How does a small protein hold a surface that is greasy in one place and charged in the next? This site on the DUF3168 domain-containing protein from Mesorhizobium sets valines, prolines and methionines beside arginines and exposed backbone. A binder must cover nonpolar atoms while leaving polar groups with partners or access to water. All structures and binding effects described here come from computation, and none from experiment.

The target sequence is: MSAVSLTVNALLEDAGIGALVARRVVPYPIPLKMSLPAIAVAMNAEAETYLLAGASQYPETSVQIHCIATKAGEATDLGEAVKVALRDLHYTTGGADALFSKEPLDFTDFADDLSTHRRVMSFAVRWR

The starting design, an 82-residue minibinder, is: SLSADDVVDVLLVMVKNLEKAHAEFKAAPKGSEEQKELKAIMKDQIELLEPYVEQIKDKADPEKIEYIQKKIEENKEFVKNN

Structure prediction before any mutation:
């Protein structure tokens, strides 16, 4: 069980997320034919640069949540639903015990042709 | 970036969710709107799984890949016949 798979599982179990994207929660990147809105989960490549030497009592990594939609407002609203689902979440599944906390990264982006909009947020995941 | 092992672990979660949809389909009233929605969900989940499996099948744990492929094929057959 990895931080990314824990995050996907937590999002798939959340009713608010389900109401918006059904079960369209996947590992980044999304497939070309995927219906929107959808969520893609990635591991943040910068997680190692922020590790505190000797301070953590259990493994920690950072995940990026990409909230993807055809309209900017939908991507923003999906991002708010993700914050509700994951912020300060204590999540237990498959013998893993995980804590989620919101990181400062939070921005919007769009495709060059304006057909696709996304909101990108990061969460720290600590599990044992 | 995600390793092949991280991707396969997500695919296992997605298969678990596909199996939940399958069980819900069987429990729903025959011909119901719920069954129609669940069948569409199952088709969508299978279509989402397949390209990821192809990308990582030679790079990830072969036992996990075999399990995922088996579940995809079983559910494809189910959707085809129902």
């Amino acid at each position: 069980m990895s931080a990314v798979s824990l995050t996907v599982n937590a999002l798939l179990e959340d009713a608010g997320i389900g109401a918006l994207v059904a079960r369209r929660v996947v590992p980044y990147p999304i497939p070309l034919k995927m219906s929107l809105p959808a969520i893609a989960v990635a591991m943040n490549a910068e997680a190692e640069t922020y590790l505190l030497a000797g301070a953590s009592q259990y493994p920690e990594t950072s995940v990026q949540i990409h909230c993807i939609a055809t309209k900017a407002g939908e991507a923003t609203d999906l991002g708010e639903a993700v914050k509700v689902a994951l912020r300060d979440l204590h999540y237990t599944t498959g013998g893993a015990d995980a804590l989620f906390s919101k990181e400062p990264l939070d921005f919007t982006d769009f495709a060059d042709d304006l057909s696709t909009h996304r909101r990108v947020m990061s969460f720290a995941v600590r599990w044992r | 970036s995600l390793s092949a092992d991280d991707v396969v672990d997500v695919l296992l979660v997605m298969v678990k969710n596909l199996e939940k949809a399958h069980a819900e389909f069987k429990a729903a009233p025959k011909g119901s709107e719920e069954q129609k929605e669940l069948k569409a969900i199952m088709k969508d989940q299978i279509e989402l799984l397949e390209p990821y499996v192809e990308q990582i099948k030679d790079k990830a744990d072969p036992e996990k890949i075999e399990y995922i492929q088996k579940k995809i094929e079983e559910n494809k057959e189910f959707v085809k016949n129902n």

The binder meets the target with two helices and an N-terminal loop. Each variant is compared with the parent, the best design up to that point.

What does E47D do in the binder's second helix?

Prediction: Binding is expected to stay about the same, so the parent is kept. Neither glutamate nor the shorter aspartate touches the target steadily, and the mutation preserves the charge.

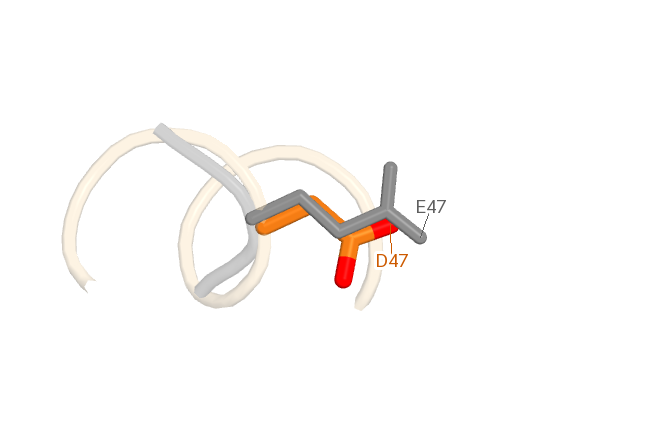
E47D has no target residue near enough to draw; in the close-ups, the old side chain is gray, the new one orange and target residues blue. Dashes in these pictures mark polar contacts in a single prediction; only those that persist from model to model count as bonds in the text.

How does I41Q, in the same helix, affect binding?

Prediction: It is expected to help, and this variant becomes the parent. Ile41 only rests against target Arg23, whereas glutamine adds a hydrogen bond, probably because its amide can partner the arginine's polar end. Binder Ala21 also settles against Arg23. The gain comes although binder Leu2 leaves target Ala42 and binder Gln45 loses its hydrogen bond to the Arg23 backbone.

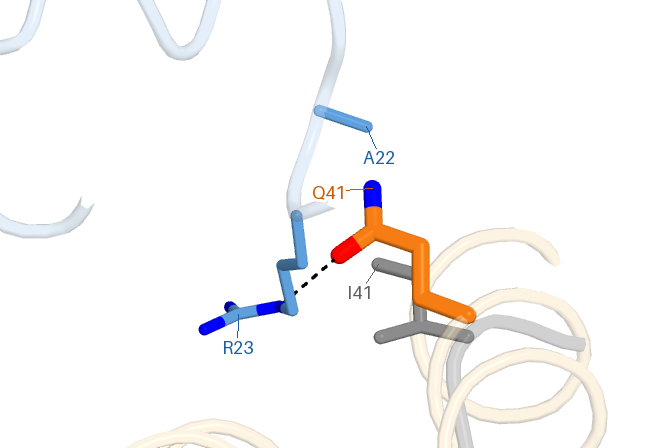
I41Q is shown with target Ala22 and Arg23.

What follows from A21Q in the first helix?

Prediction: The mutation is predicted to diminish binding and is dropped. Alanine sits against target Arg23, but glutamine only grazes it. The backbone of binder Asn17 also loses its hydrogen bond to Arg23, and binder Val13 parts from target Val8. The longer side chain may disturb how closely this helix can approach.

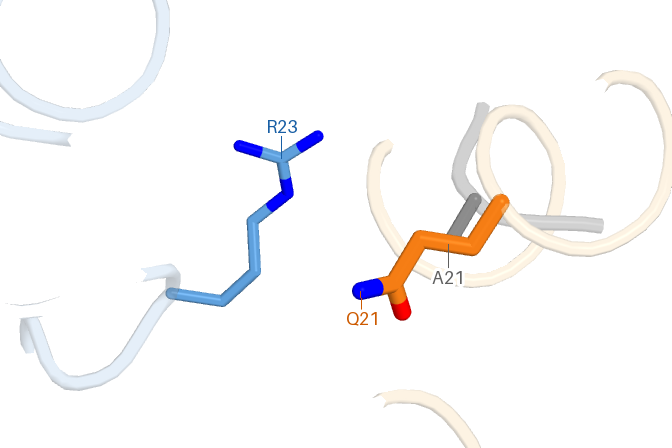
A21Q is shown with target Arg23.

How does the binder's N-terminal loop respond to L2F?

Prediction: This is expected to hurt badly, and Leu2 stays. Leucine touches target Val4 and Pro27, while phenylalanine keeps Val4 but trades Pro27 for Met43. Both side chains are hydrophobic, so the difference probably lies in shape, with a rigid ring fitting less well than a branched chain.

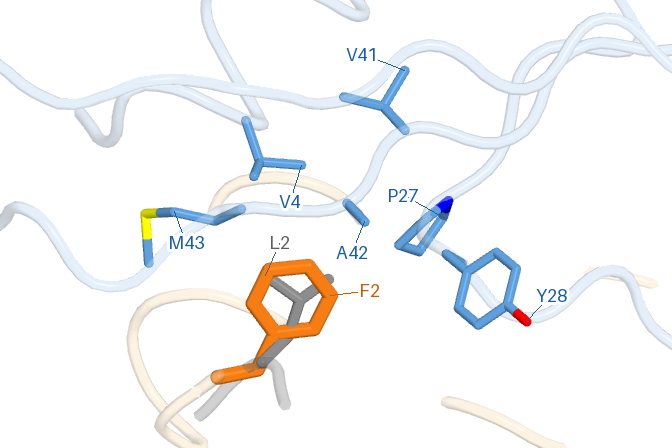
L2F is shown with target Val4, Pro27, Tyr28, Val41, Ala42 and Met43.

What comes of D44E in the second helix?

Prediction: A boost in binding is predicted, making this variant the parent. Aspartate has no lasting target contact, but glutamate lies along target Arg24 and forms a salt bridge with it. Binder Gln41 also gains contact with target Ala22. The charge is unchanged, so the extra methylene probably supplies the reach needed to use it.

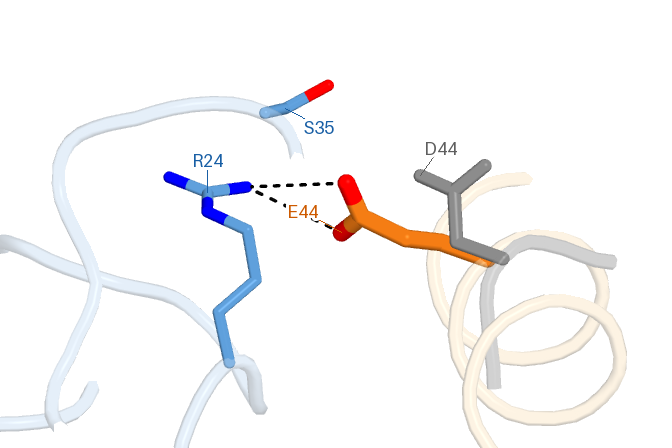
D44E is shown with target Arg24 and Ser35.

What about Q45R at the neighboring position?

Prediction: It is predicted to diminish binding sharply and is discarded. Like glutamine, the new arginine touches target Arg23, and it even hydrogen bonds to that residue's backbone. However, binder Ala21 and the Asn17 backbone lose their hold on Arg23, and binder Gln41 leaves target Ala22. A long cation beside the target's arginines plausibly upsets more than its hydrogen bond repays.

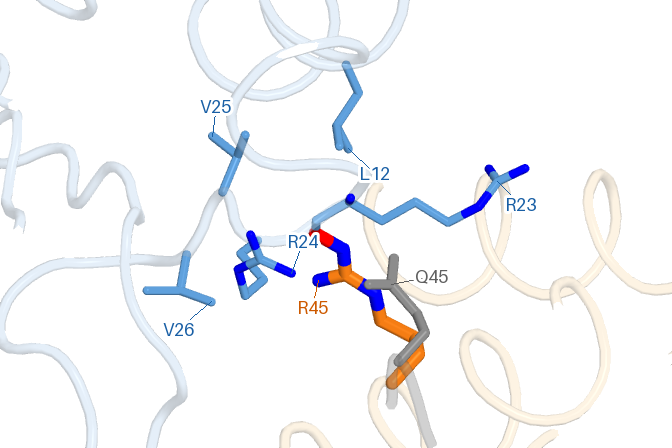
Q45R is shown with target Leu12, Arg23, Arg24, Val25 and Val26.

How does V13Q play out in the first helix?

Prediction: Expect it to hurt greatly, so the parent stands. Val13 nestles against Ser5, Val8 and Asn9 on a target helix. With glutamine, no reliable bound arrangement emerges, so there are no new contacts to read. A longer polar side chain may be hard to accommodate where the helices meet.

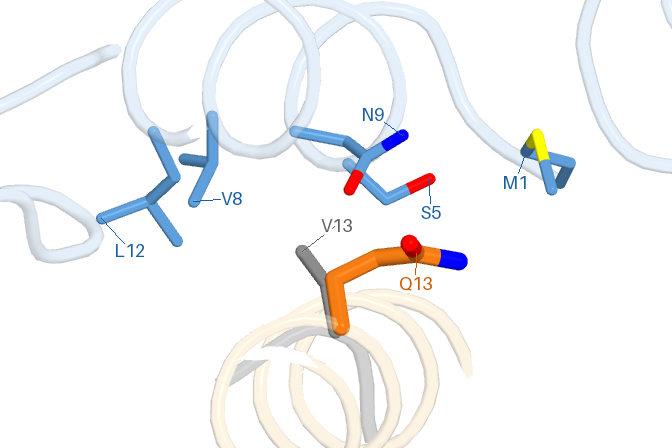
V13Q is shown with target Met1, Ser5, Val8, Asn9 and Leu12.

What is the effect of L38I in the second helix?

Prediction: Little change in binding is expected, and Leu38 remains. Leucine merely brushes target Arg23, and isoleucine makes no consistent contact, so there seems to be little here to lose.

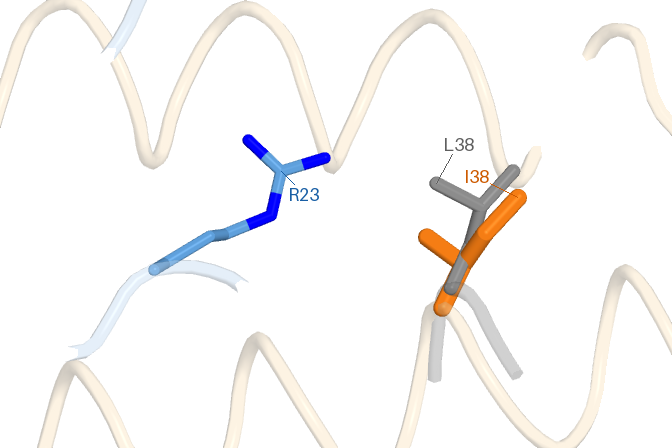
L38I is shown with target Arg23.

Where does E24T, in the first helix, leave the design?

Prediction: Predicted binding holds roughly level, and the parent is retained. Threonine gives up the salt bridge between binder Glu24 and target Arg23, and binder Ala21 loses touch with that arginine too. A salt bridge may be worth little if water can satisfy its charges nearly as well.

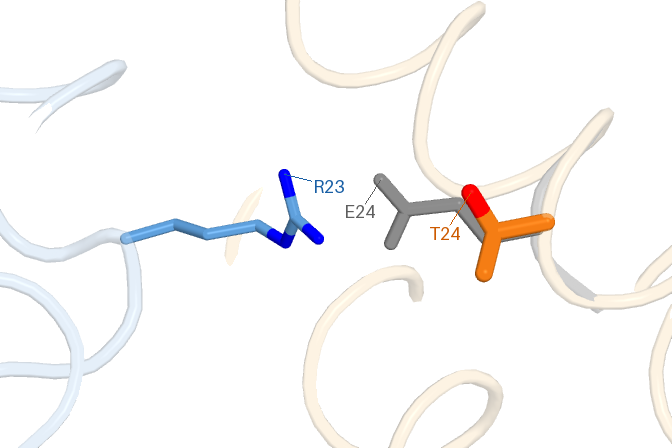
E24T is shown with target Arg23.

What happens with N17F, also in the first helix?

Prediction: It is expected neither to help nor to hurt, and is not adopted. Asn17 touches target Leu12 and Arg23, hydrogen bonding to the arginine through both side chain and backbone. Phenylalanine keeps the backbone bond and lies against target Asn9, Leu12 and Glu13. The added surface contact may offset the lost side-chain bond.

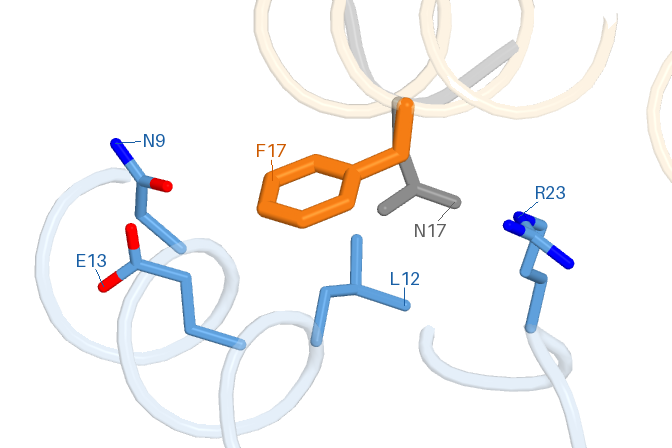
N17F is shown with target Asn9, Leu12, Glu13 and Arg23.

How does E44Y fare in the second helix?

Prediction: Binding is predicted to diminish steeply, so Glu44 is kept. Glutamate pairs with target Arg24, whereas the tyrosine variant cannot be placed on the target with confidence. Lost charge, added bulk or both could be responsible.

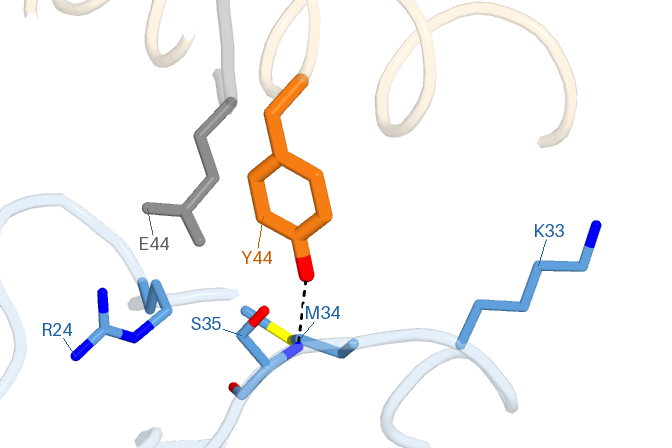
E44Y is shown with target Arg24, Lys33, Met34 and Ser35.

What does H22T do in the first helix?

Prediction: It leaves predicted binding essentially unchanged, and the parent carries on. Although this position adjoins binder Ala21, neither histidine nor threonine engages the target steadily. A single step along a helix turns a side chain to face a different way.

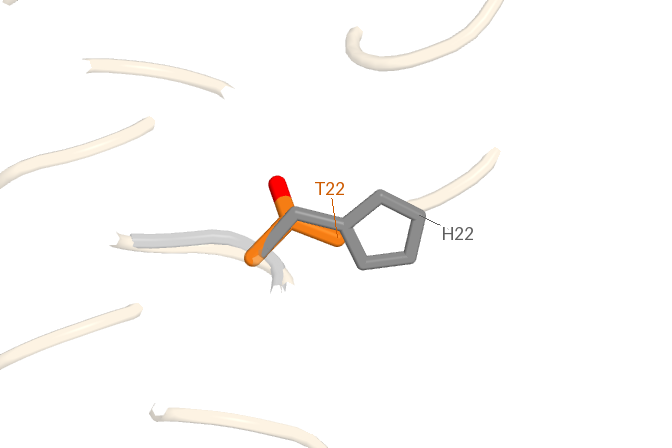
H22T is shown without target residues, as none lies close enough.

Back in the N-terminal loop, what does L2K bring?

Prediction: The mutation is expected to hurt and is set aside. Lysine forms a salt bridge with target Glu46 but abandons leucine's contacts with Val4 and Pro27. Binder Leu48 also loses contact with target Arg24. As with phenylalanine, Pro27 is lost, which suggests that leucine's fit matters more than the new charge pair.

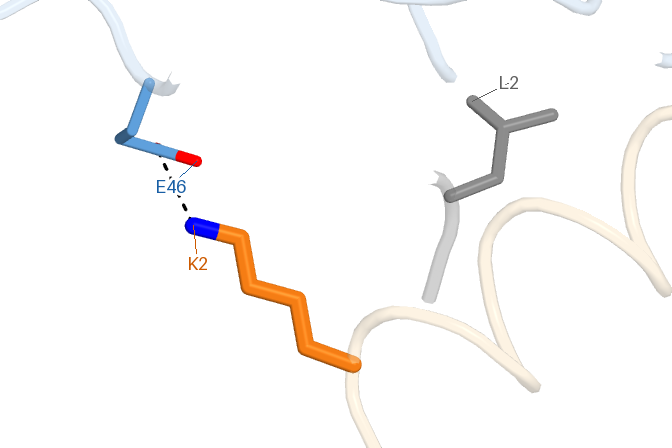
L2K is shown with target Glu46, with the old binder overlaid on the new pose.

How does Y52V in the second helix affect the complex?

Prediction: Diminished binding is predicted, so Tyr52 stays. Tyrosine lies against target Val26, Pro27 and Pro31 and hydrogen bonds to the backbone of Pro27 and Pro29. Valine, short and without a hydroxyl, keeps none of this. Binder Leu2 also leaves Pro27, and a new contact between binder Asp6 and target Ser2 apparently cannot compensate.

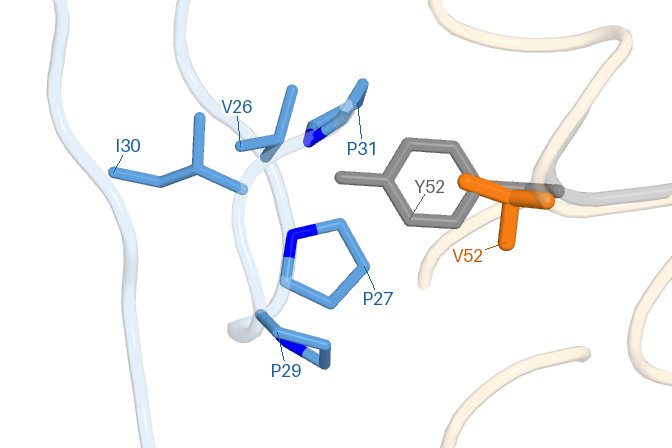
Y52V is shown with target Val26, Pro27, Pro29, Ile30 and Pro31.

And P51E, just before that tyrosine?

Prediction: This mutation is predicted to boost binding, and the variant becomes the parent. Proline makes no stable target contact, while glutamate reaches target Pro31. Binder Gln45 regains its hydrogen bond to the target Arg23 backbone, though binder Leu48 leaves target Arg24. No salt bridge appears, so the benefit may come from the added contact or from removing a proline that strains the helix.

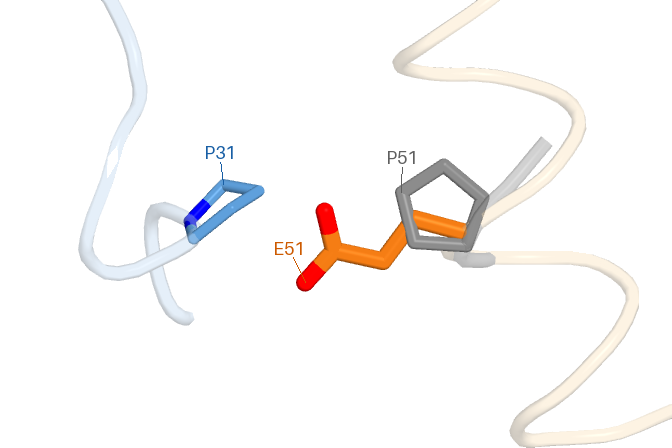
P51E is shown with target Pro31.

What does Q41I do in this parent?

Prediction: The return to isoleucine is expected to hurt severely, and Gln41 is retained. Isoleucine still touches target Arg23 but loses glutamine's hydrogen bond to it and the contact with target Ala22. Binder Ala21 also slips off Arg23. Both directions of this swap favor glutamine, which strengthens the case for a polar partner here.

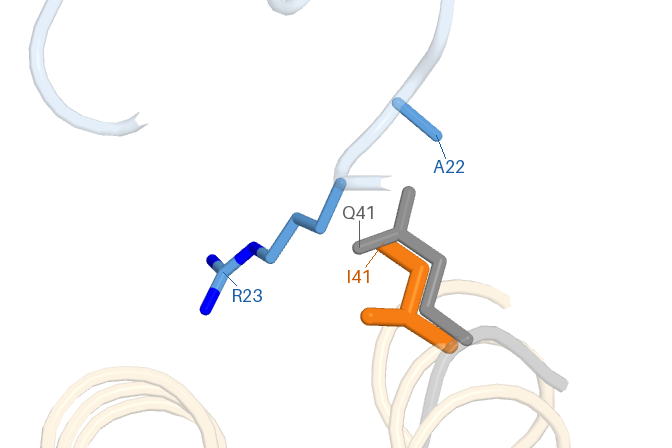
Q41I is shown with target Ala22 and Arg23.

What results from E24Q in the first helix?

Prediction: No appreciable shift in binding is expected, so the parent stays. Glutamine replaces the salt bridge to target Arg23 with a hydrogen bond. Since threonine is also tolerated without any steady contact, binder position 24 appears to contribute little.

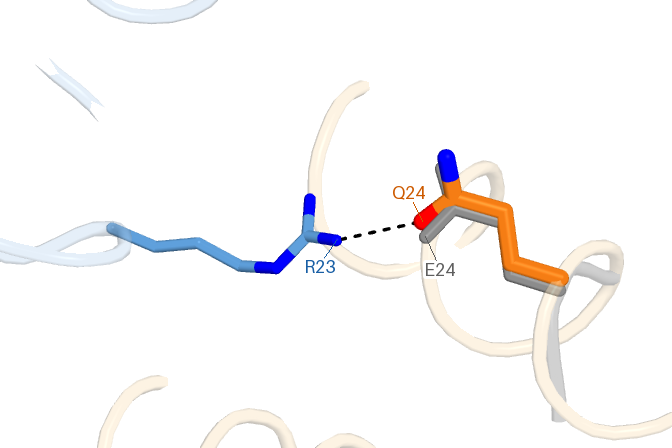
E24Q is shown with target Arg23.

How does the second helix take E44R?

Prediction: The charge reversal is predicted to diminish binding and is not carried forward. In this parent, Glu44 forms a salt bridge with target Arg24 and a hydrogen bond with Ser35. Arginine still touches Arg24 and bonds to the backbone of target Ala22, but it brings positive charges together, probably at a cost. Binder Leu48 and Glu51 also leave target Pro31, and binder Leu2 leaves target Ala42.

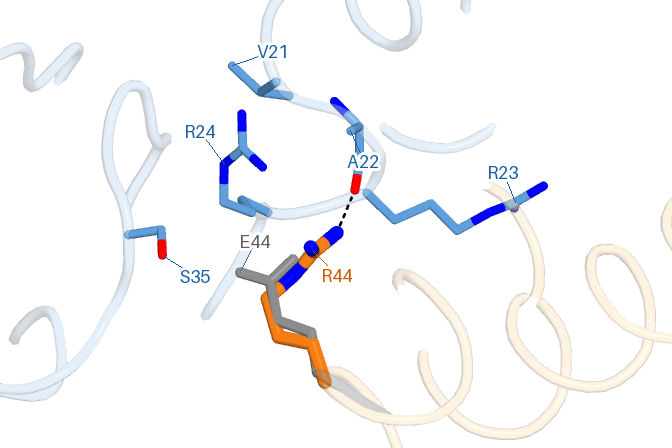
E44R is shown with target Val21, Ala22, Arg23, Arg24 and Ser35.

The best design overall carries I41Q, D44E and P51E, all in the second helix. It is predicted to bind far better than the starting design, and its interface is modelled with confidence.

Its sequence is: SLSADDVVDVLLVMVKNLEKAHAEFKAAPKGSEEQKELKAQMKEQIELLEEYVEQIKDKADPEKIEYIQKKIEENKEFVKNN

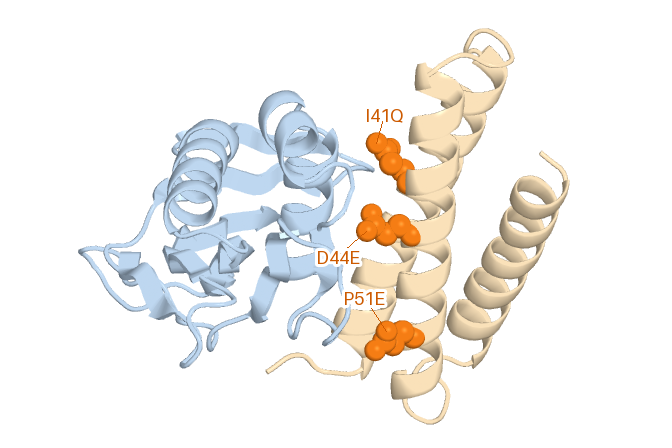
The final complex shows the target in pale blue and the binder in pale orange, with side chains that differ from the start as orange spheres.

On the nonpolar part of this target, the predictions favor side chains of well-matched shape. Binder Leu2 suits the patch around target Val4 and Pro27, compact Val13 fits against the target helix, and Tyr52 offers a ring for the prolines and a hydroxyl for the nearby backbone. Binder Val10 and Leu48 also cover nonpolar surface, though neither is tested by mutation. At position 51, glutamate beside target Pro31 is preferred to proline.

Around target Arg23 and Arg24, the predictions favor an amide at binder position 41, an acid long enough to reach at 44, glutamine at 45 and a small side chain at 21. They argue against arginine at 44 or 45, tyrosine at 44, glutamine at 13 or 21, phenylalanine or lysine at 2, isoleucine at 41 and valine at 52. Positions 17, 22, 24, 38 and 47 tolerate the mutations tried. A new hydrogen bond or salt bridge is expected to help most when its side chain fits without displacing the important contacts around it.